The target was the ferrous iron transporter FeoA-like domain-containing protein from Fusobacteriota.

Target sequence: MACPITFAESNKTLKIVKILGGDRAKSKLLDRGLRVGEYLSMSKGSCRGNIILKTKTSKYAVGFGLASKIIVDEV

Starting minibinder sequence: GQDDRLRRILSEARNIAERTLRRIRRTSSKRRRRRLIRRMARIIIRLARRMGFSHARRQARNFVSYFFTNGGGNYFDFDFIFEVD

Computed backbone of the complex, before any changes:
């Protein structure tokens, strides 16, 4: 069952299945290669409450608002 | 559609969490803070069930944990992403 990433388990492999929001939100994510089909995991942020997303190559700090627009499945 | 439904549920969860945080900030009682957080979690569980989430209780717990780890509602409206180390 797909859910916003803010509801997902930490430190598990997740797959992006949908990005909510307009072109601006999608563009910010696509600039980092975060698109539908991408695999990632999540952990708690350590500075000022950011969500940390990990891909195979990179780590990103993402604001809670933008993160909530990322819909994922647990793999 | 389903996208609009997801946006509405996320908005509801955000509003409840922000309201709970404001109430928590007004009390020094550790017991009252725990009670407020439990009440919020119960409401989020109901929302998660309404959405058909397969693991509504666990998923609501994840949301509550992430919300309080991420500085509460102060950052809900920040749409930022930047690469870290």
């Amino acid at each position: 069952m797909a859910c916003p990433i803010t509801f997902a388990e930490s430190n598990k492999t997740l797959k992006i299945v949908k990005i909510l929001g307009g072109d601006r939100a999608k563009s910010k994510l696509l600039d980092r290669g975060l698109r539908v089909g991408e695999y990632l995991s999540m952990s708690k942020g350590s500075c000022r409450g950011n969500i940390i997303l990990k891909t195979k190559t990179s780590k990103y700090a993402v604001g809670f608002g933008l993160a909530s627009k990322i819909i994922v499945d647990e793999v | 559609g389903q996208d609009d439904r997801l946006r509405r549920i996320l908005s509801e969860a955000r509003n409840i969490a922000e309201r709970t945080l404001r109430r928590i900030r007004r009390t020094s009682s550790k017991r009252r803070r725990r009670r407020l957080i439990r009440r919020m979690a119960r409401i989020i569980i109901r929302l998660a069930r309404r959405m058909g989430f397969s693991h509504a209780r666990r998923q609501a717990r994840n949301f509550v944990s992430y919300f309080f780890t991420n500085g509460g509602g102060n950052y809900f409206d920040f749409d930022f992403i930047f690469e870290v180390d």

All structures and effects on binding were predicted by a computer model, not measured.

The first mutant carried lysine in place of binder Phe67 and methionine in place of Phe78, and was predicted to impair binding. Phe67, in helix 3, had rested against target Phe64, while Phe78, in helix 4, only grazed target Gly63 to Leu66. The mutant could not be placed reliably, possibly because a charged side chain suited target Phe64 poorly.

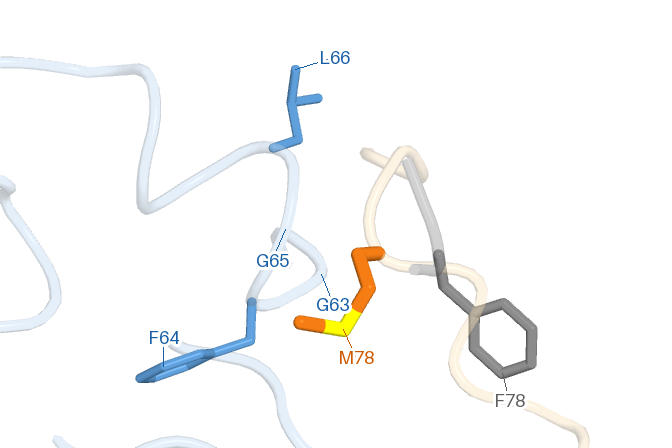
Methionine in place of Phe78 near target Gly63 to Leu66, with the old side chain gray, the new one orange and target residues blue. Here and below, any dashes link polar atoms that lie close in one sampled model; only those that persist from model to model count as bonds in the text.

Alanine in place of Phe53, with aspartate in place of Ser54, gave a predicted loss. In this binder loop, Phe53 had covered target Met1, Cys3, Pro4 and Phe7, whereas Ser54 only brushed target Met1. No dependable complex emerged, and alanine may have been too small for this nonpolar patch.

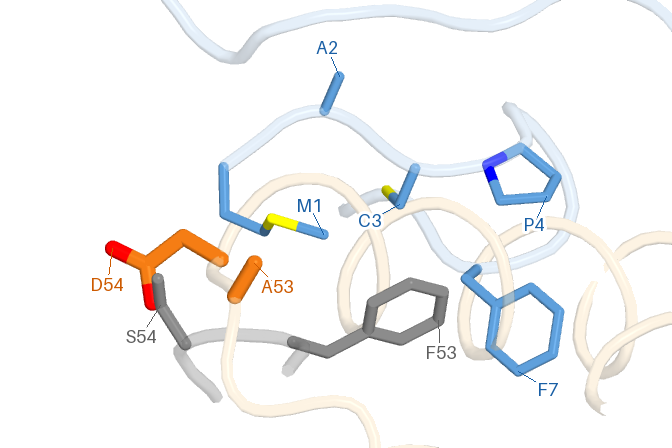
Alanine in place of Phe53 and aspartate in place of Ser54, overlaid on the parent pose near target Met1, Cys3, Pro4 and Phe7.

With aspartate in place of Tyr66 and alanine in place of Val84, the design was less likely to bind, by the model. Tyr66, in helix 3, had contacted target Thr6, Met42 and Lys44 and hydrogen-bonded to the backbone of target Ala8 and Ser10. Val84, in the binder's tail, had lain against target Lys59 and Tyr60. The new pose was uncertain, perhaps because a charged aspartate cannot donate a side-chain hydrogen bond.

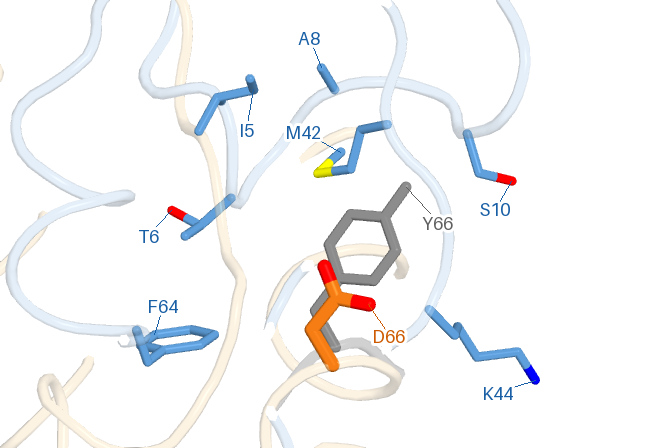
Aspartate in place of Tyr66, overlaid on the parent pose near target Thr6, Ala8, Ser10 and Met42.

Threonine in place of Ser65 and histidine in place of Phe67 were predicted to impair binding. Ser65 had scarcely reached target Lys44, so a more polar ring beside target Phe64 seemed the likelier cause, although no reliable pose was available.

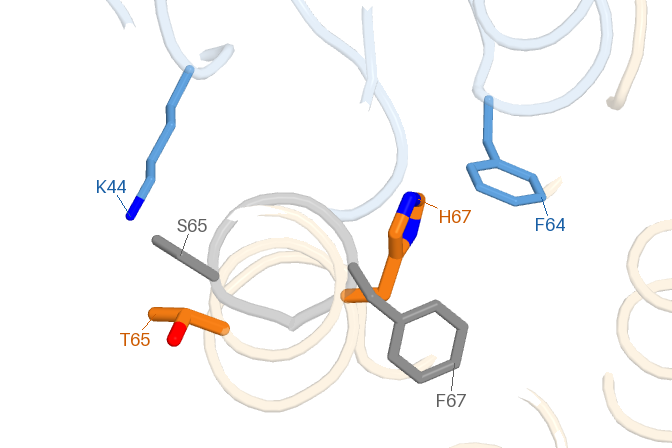
Threonine in place of Ser65 and histidine in place of Phe67, with target Lys44 and Phe64.

A mutant with threonine in place of Phe63 and methionine in place of Phe80 showed a predicted loss. Phe63, in helix 3, had bridged target Phe7 and Phe64; Phe80, in helix 4, had met target Asn50, Val62 and Gly63. The complex was poorly defined, and threonine was plausibly too short to span the two target rings.

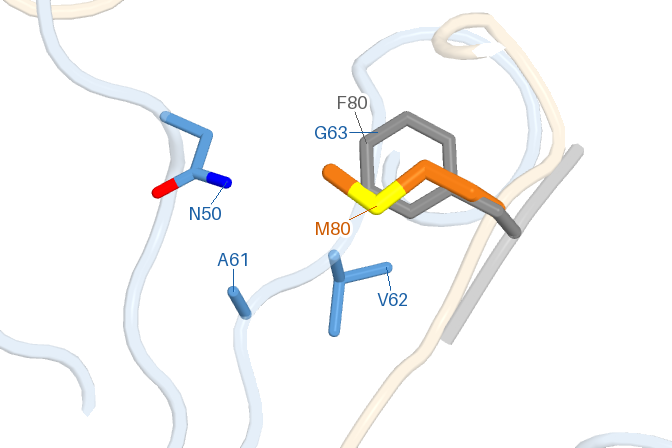
Methionine in place of Phe80, with target Asn50, Val62 and Gly63.

Leucine in place of Gly52 and glutamate in place of Gln59 brought a predicted loss. Gly52 had sat in a loop near target Met1, and Gln59 in helix 3 against target Phe7. The mutant's contacts were unresolved; either a less flexible loop or a charge beside the aromatic ring could have been responsible.

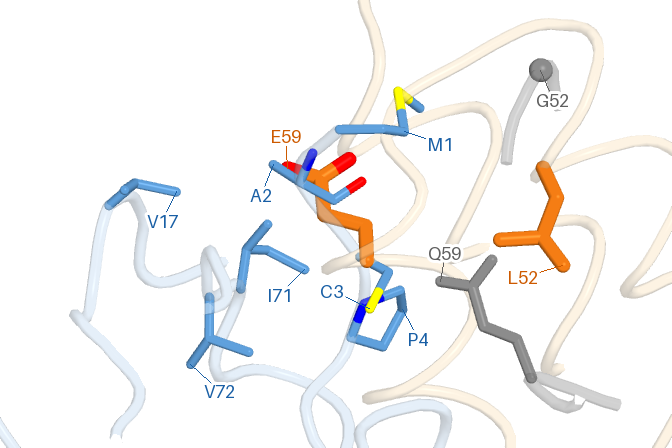
Leucine in place of Gly52 and glutamate in place of Gln59, overlaid on the parent pose near target Met1 to Pro4.

Valine in place of Ile9 and methionine in place of Phe80 were predicted to improve binding, and this mutant became the parent sequence. Position 9, in helix 1, made no lasting target contact. Met80 kept a backbone hydrogen bond to target Gly63 but lost the ring's packing. Elsewhere, binder Ser54 and Phe82 gained contacts with target Met1 and Cys47, respectively, while other contacts lapsed, leaving no clear explanation. The result suggested that the earlier loss with Met80 had come from binder Thr63.

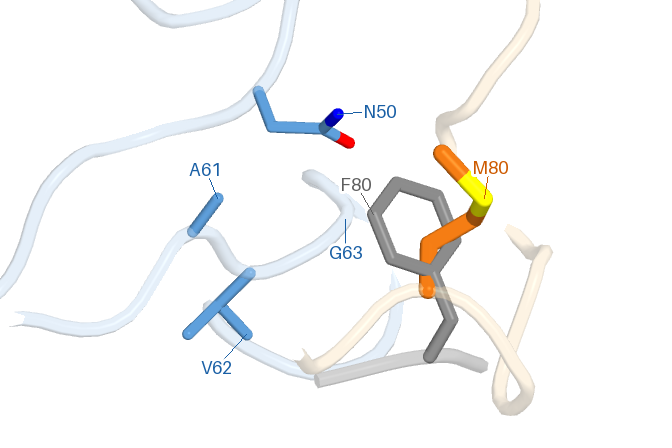
Methionine in place of Phe80, with target Asn50 and Ala61 to Gly63.

Isoleucine in place of Phe78 and alanine in place of Asp79 caused a large predicted loss. These helix 4 residues had only grazed target Leu66 and Lys28, respectively, so their contacts did not explain why the mutant could not be placed.

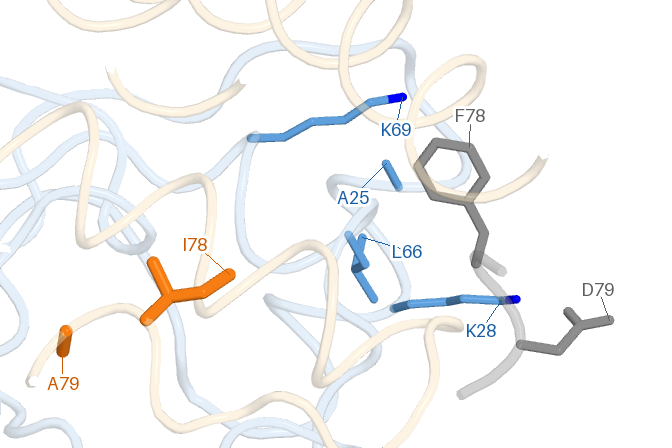
Isoleucine in place of Phe78 and alanine in place of Asp79, overlaid on the parent pose near target Lys28, Leu66 and Lys69.

With glutamate in place of Leu10 and tyrosine in place of Phe67, the design was far less likely to bind, by the model. Leu10, in helix 1, had touched target Pro4 and Ser68, and Phe67 target Phe64. No settled pose emerged, possibly because both replacements put polar groups into largely nonpolar contacts.

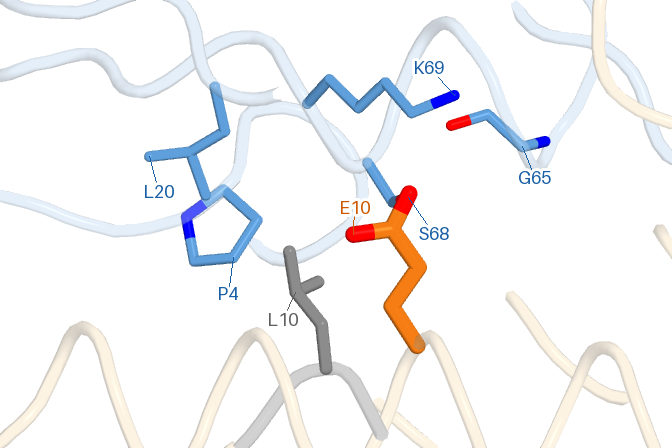
Glutamate in place of Leu10, with target Pro4, Leu20 and Ser68.

Methionine in place of Phe53 and alanine in place of Asn70 gave a predicted gain, and both were kept. Met53 still covered target Cys3 and Phe7, while binder Met51 took over target Pro4. In helix 3, Asn70 had leaned on target Ile51, whereas Ala70 only skimmed that region. A flexible nonpolar chain at 53 or reduced bulk at 70 may have eased the fit.

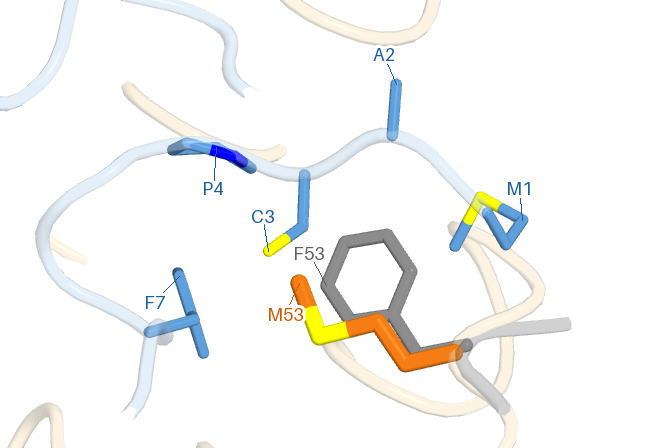
Methionine in place of Phe53, with target Cys3, Pro4 and Phe7.

Asparagine in place of Tyr66 and alanine in place of Thr69 were predicted to improve binding and entered the parent sequence. Asn66 hydrogen-bonded to the backbone of target Thr6 and Ala8 and stayed against target Met42. Unlike aspartate, its amide can donate hydrogen bonds, which may explain their different outcomes. Ala69 lost packing against target Ser46 but kept its backbone hydrogen bond there.

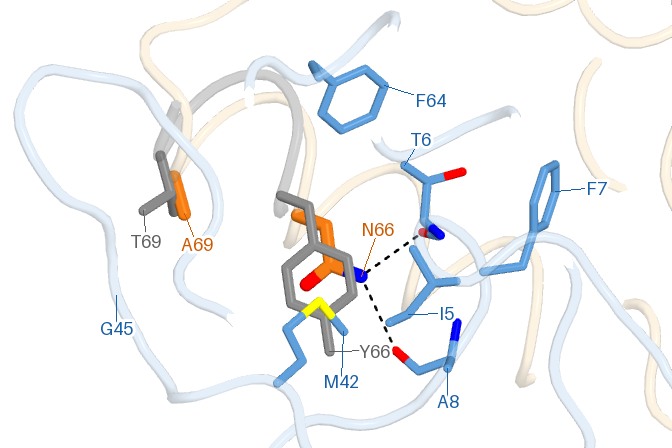
Asparagine in place of Tyr66 and alanine in place of Thr69, with target Thr6, Ala8, Met42 and Gly45.

Valine in place of Ile24, with methionine in place of Phe67, produced a large predicted loss. Position 24, in helix 1, had no persistent target contact, and Met67 still touched target Phe64. Ring-to-ring packing may have been needed, although an effect of Val24 on the binder's fold could not be excluded.

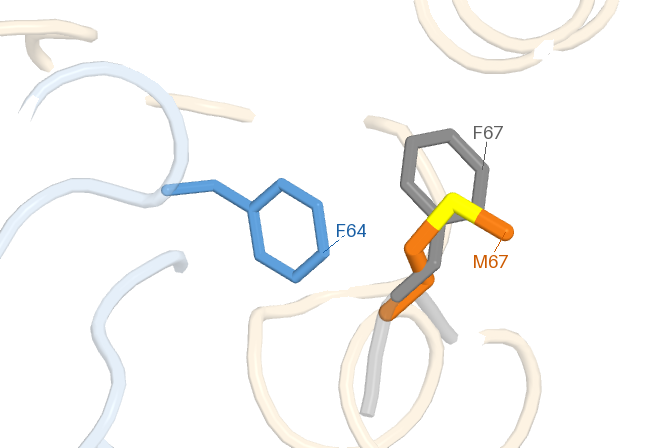
Methionine in place of Phe67, with target Phe64.

Tyrosine in place of Gln2 and methionine in place of Leu6 left predicted binding about the same, and neither was kept. In helix 1, Tyr2 added a contact with target Lys18, while Met6 retained target Leu20 but lost target Ile71. These changes may have offset each other.

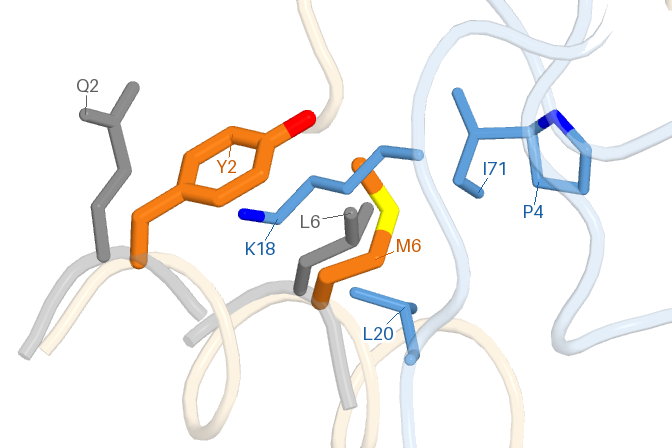
Tyrosine in place of Gln2 and methionine in place of Leu6, with target Lys18, Leu20 and Ile71.

Glutamine in place of Gly71 and arginine in place of Tyr75 were predicted to impair binding severely. The original residues, in helix 3 and the following loop, had only brushed target Gly49. Such slight contacts did not account for the loss of a reliable pose.

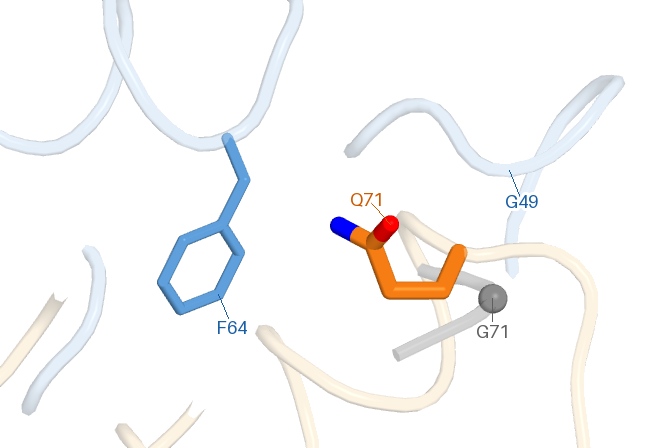
Glutamine in place of Gly71, overlaid on the parent pose near target Gly49 and Phe64.

A mutant with tyrosine in place of both Glu83 and Asp85 was far less likely to bind, by the model. In the tail, Glu83 had hydrogen-bonded to target Ser58 and touched target Tyr60, and the Asp85 backbone had bonded to target Lys59. The new arrangement was uncertain; bulky rings may have suited this lysine-bearing segment less than acidic side chains.

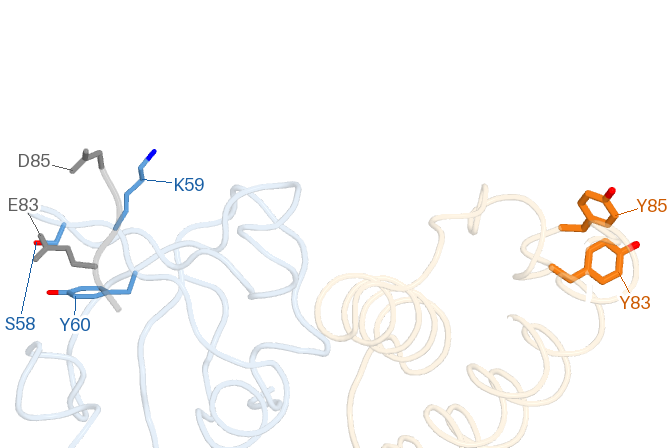
Tyrosine in place of Glu83 and Asp85, overlaid on the parent pose near target Ser58, Lys59 and Tyr60.

Glutamate in place of Arg7 and asparagine in place of Gly71 yielded a predicted gain, and both were kept. Arg7, in helix 1, had hardly reached target Gly21, whereas Glu7 lay against target Leu20 and formed a salt bridge with target Lys69. Asn71, like glycine, only grazed target Gly49. The pose shifted, bringing binder Leu10 onto target Phe7 and binder Arg14 onto target Phe64 and Gly65, while binder Arg58 lost its salt bridge to target Glu9. The charge reversal was a plausible cause but was not tested alone.

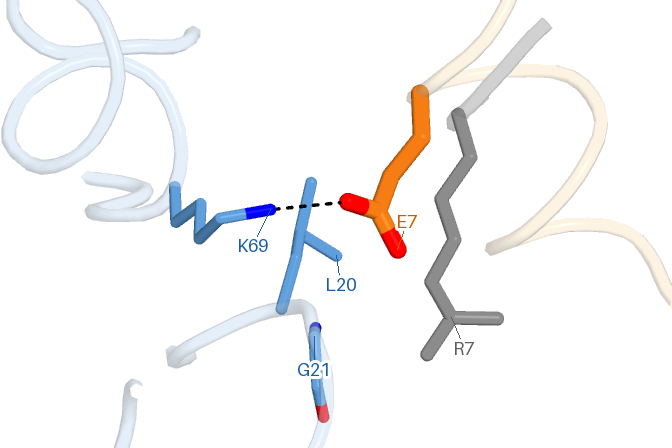
Glutamate in place of Arg7, with target Leu20, Gly21 and Lys69.

This last mutant was the best overall, with a confidently modelled interface and a large predicted gain over the start.

Final sequence: GQDDRLERVLSEARNIAERTLRRIRRTSSKRRRRRLIRRMARIIIRLARRMGMSHARRQARNFVSNFFAANGGNYFDFDMIFEVD

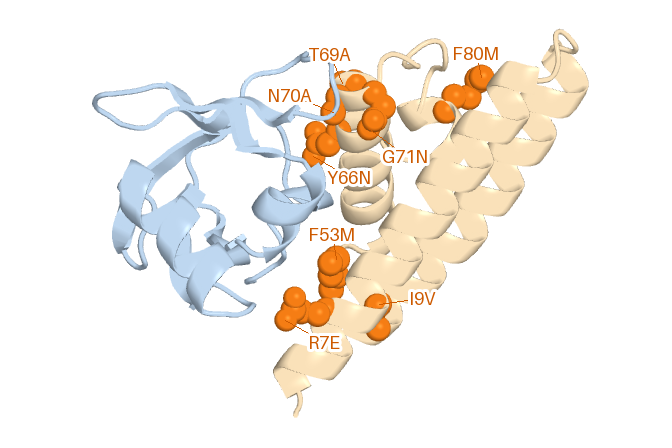
The final complex, with the target pale blue, the binder pale orange and side chains that differ from the start as orange spheres.

Because replacements came in pairs, individual preferences remained inferences. The predictions favored nonpolar cover for target Pro4, Phe7 and Phe64, supplied by binder Leu10, Met51, Met53, Phe63 and Phe67. They also favored a neutral hydrogen-bond donor at binder position 66, which joined Asn62 in engaging the target backbone, and small residues at 69 and 70, with Ala70 forming backbone hydrogen bonds to target Arg48 and Gly49. In helix 1, acidic Asp3 and Glu7 paired with target Lys18 and Lys69, and Leu6 covered target Leu20. The predictions disfavored mutants that replaced Phe67, put small side chains at 53 or 63, or added negative charge at 10, 59 or 66. Replacing the acidic tail residues with tyrosine was also disfavored, although the tail was not among the final steady contacts.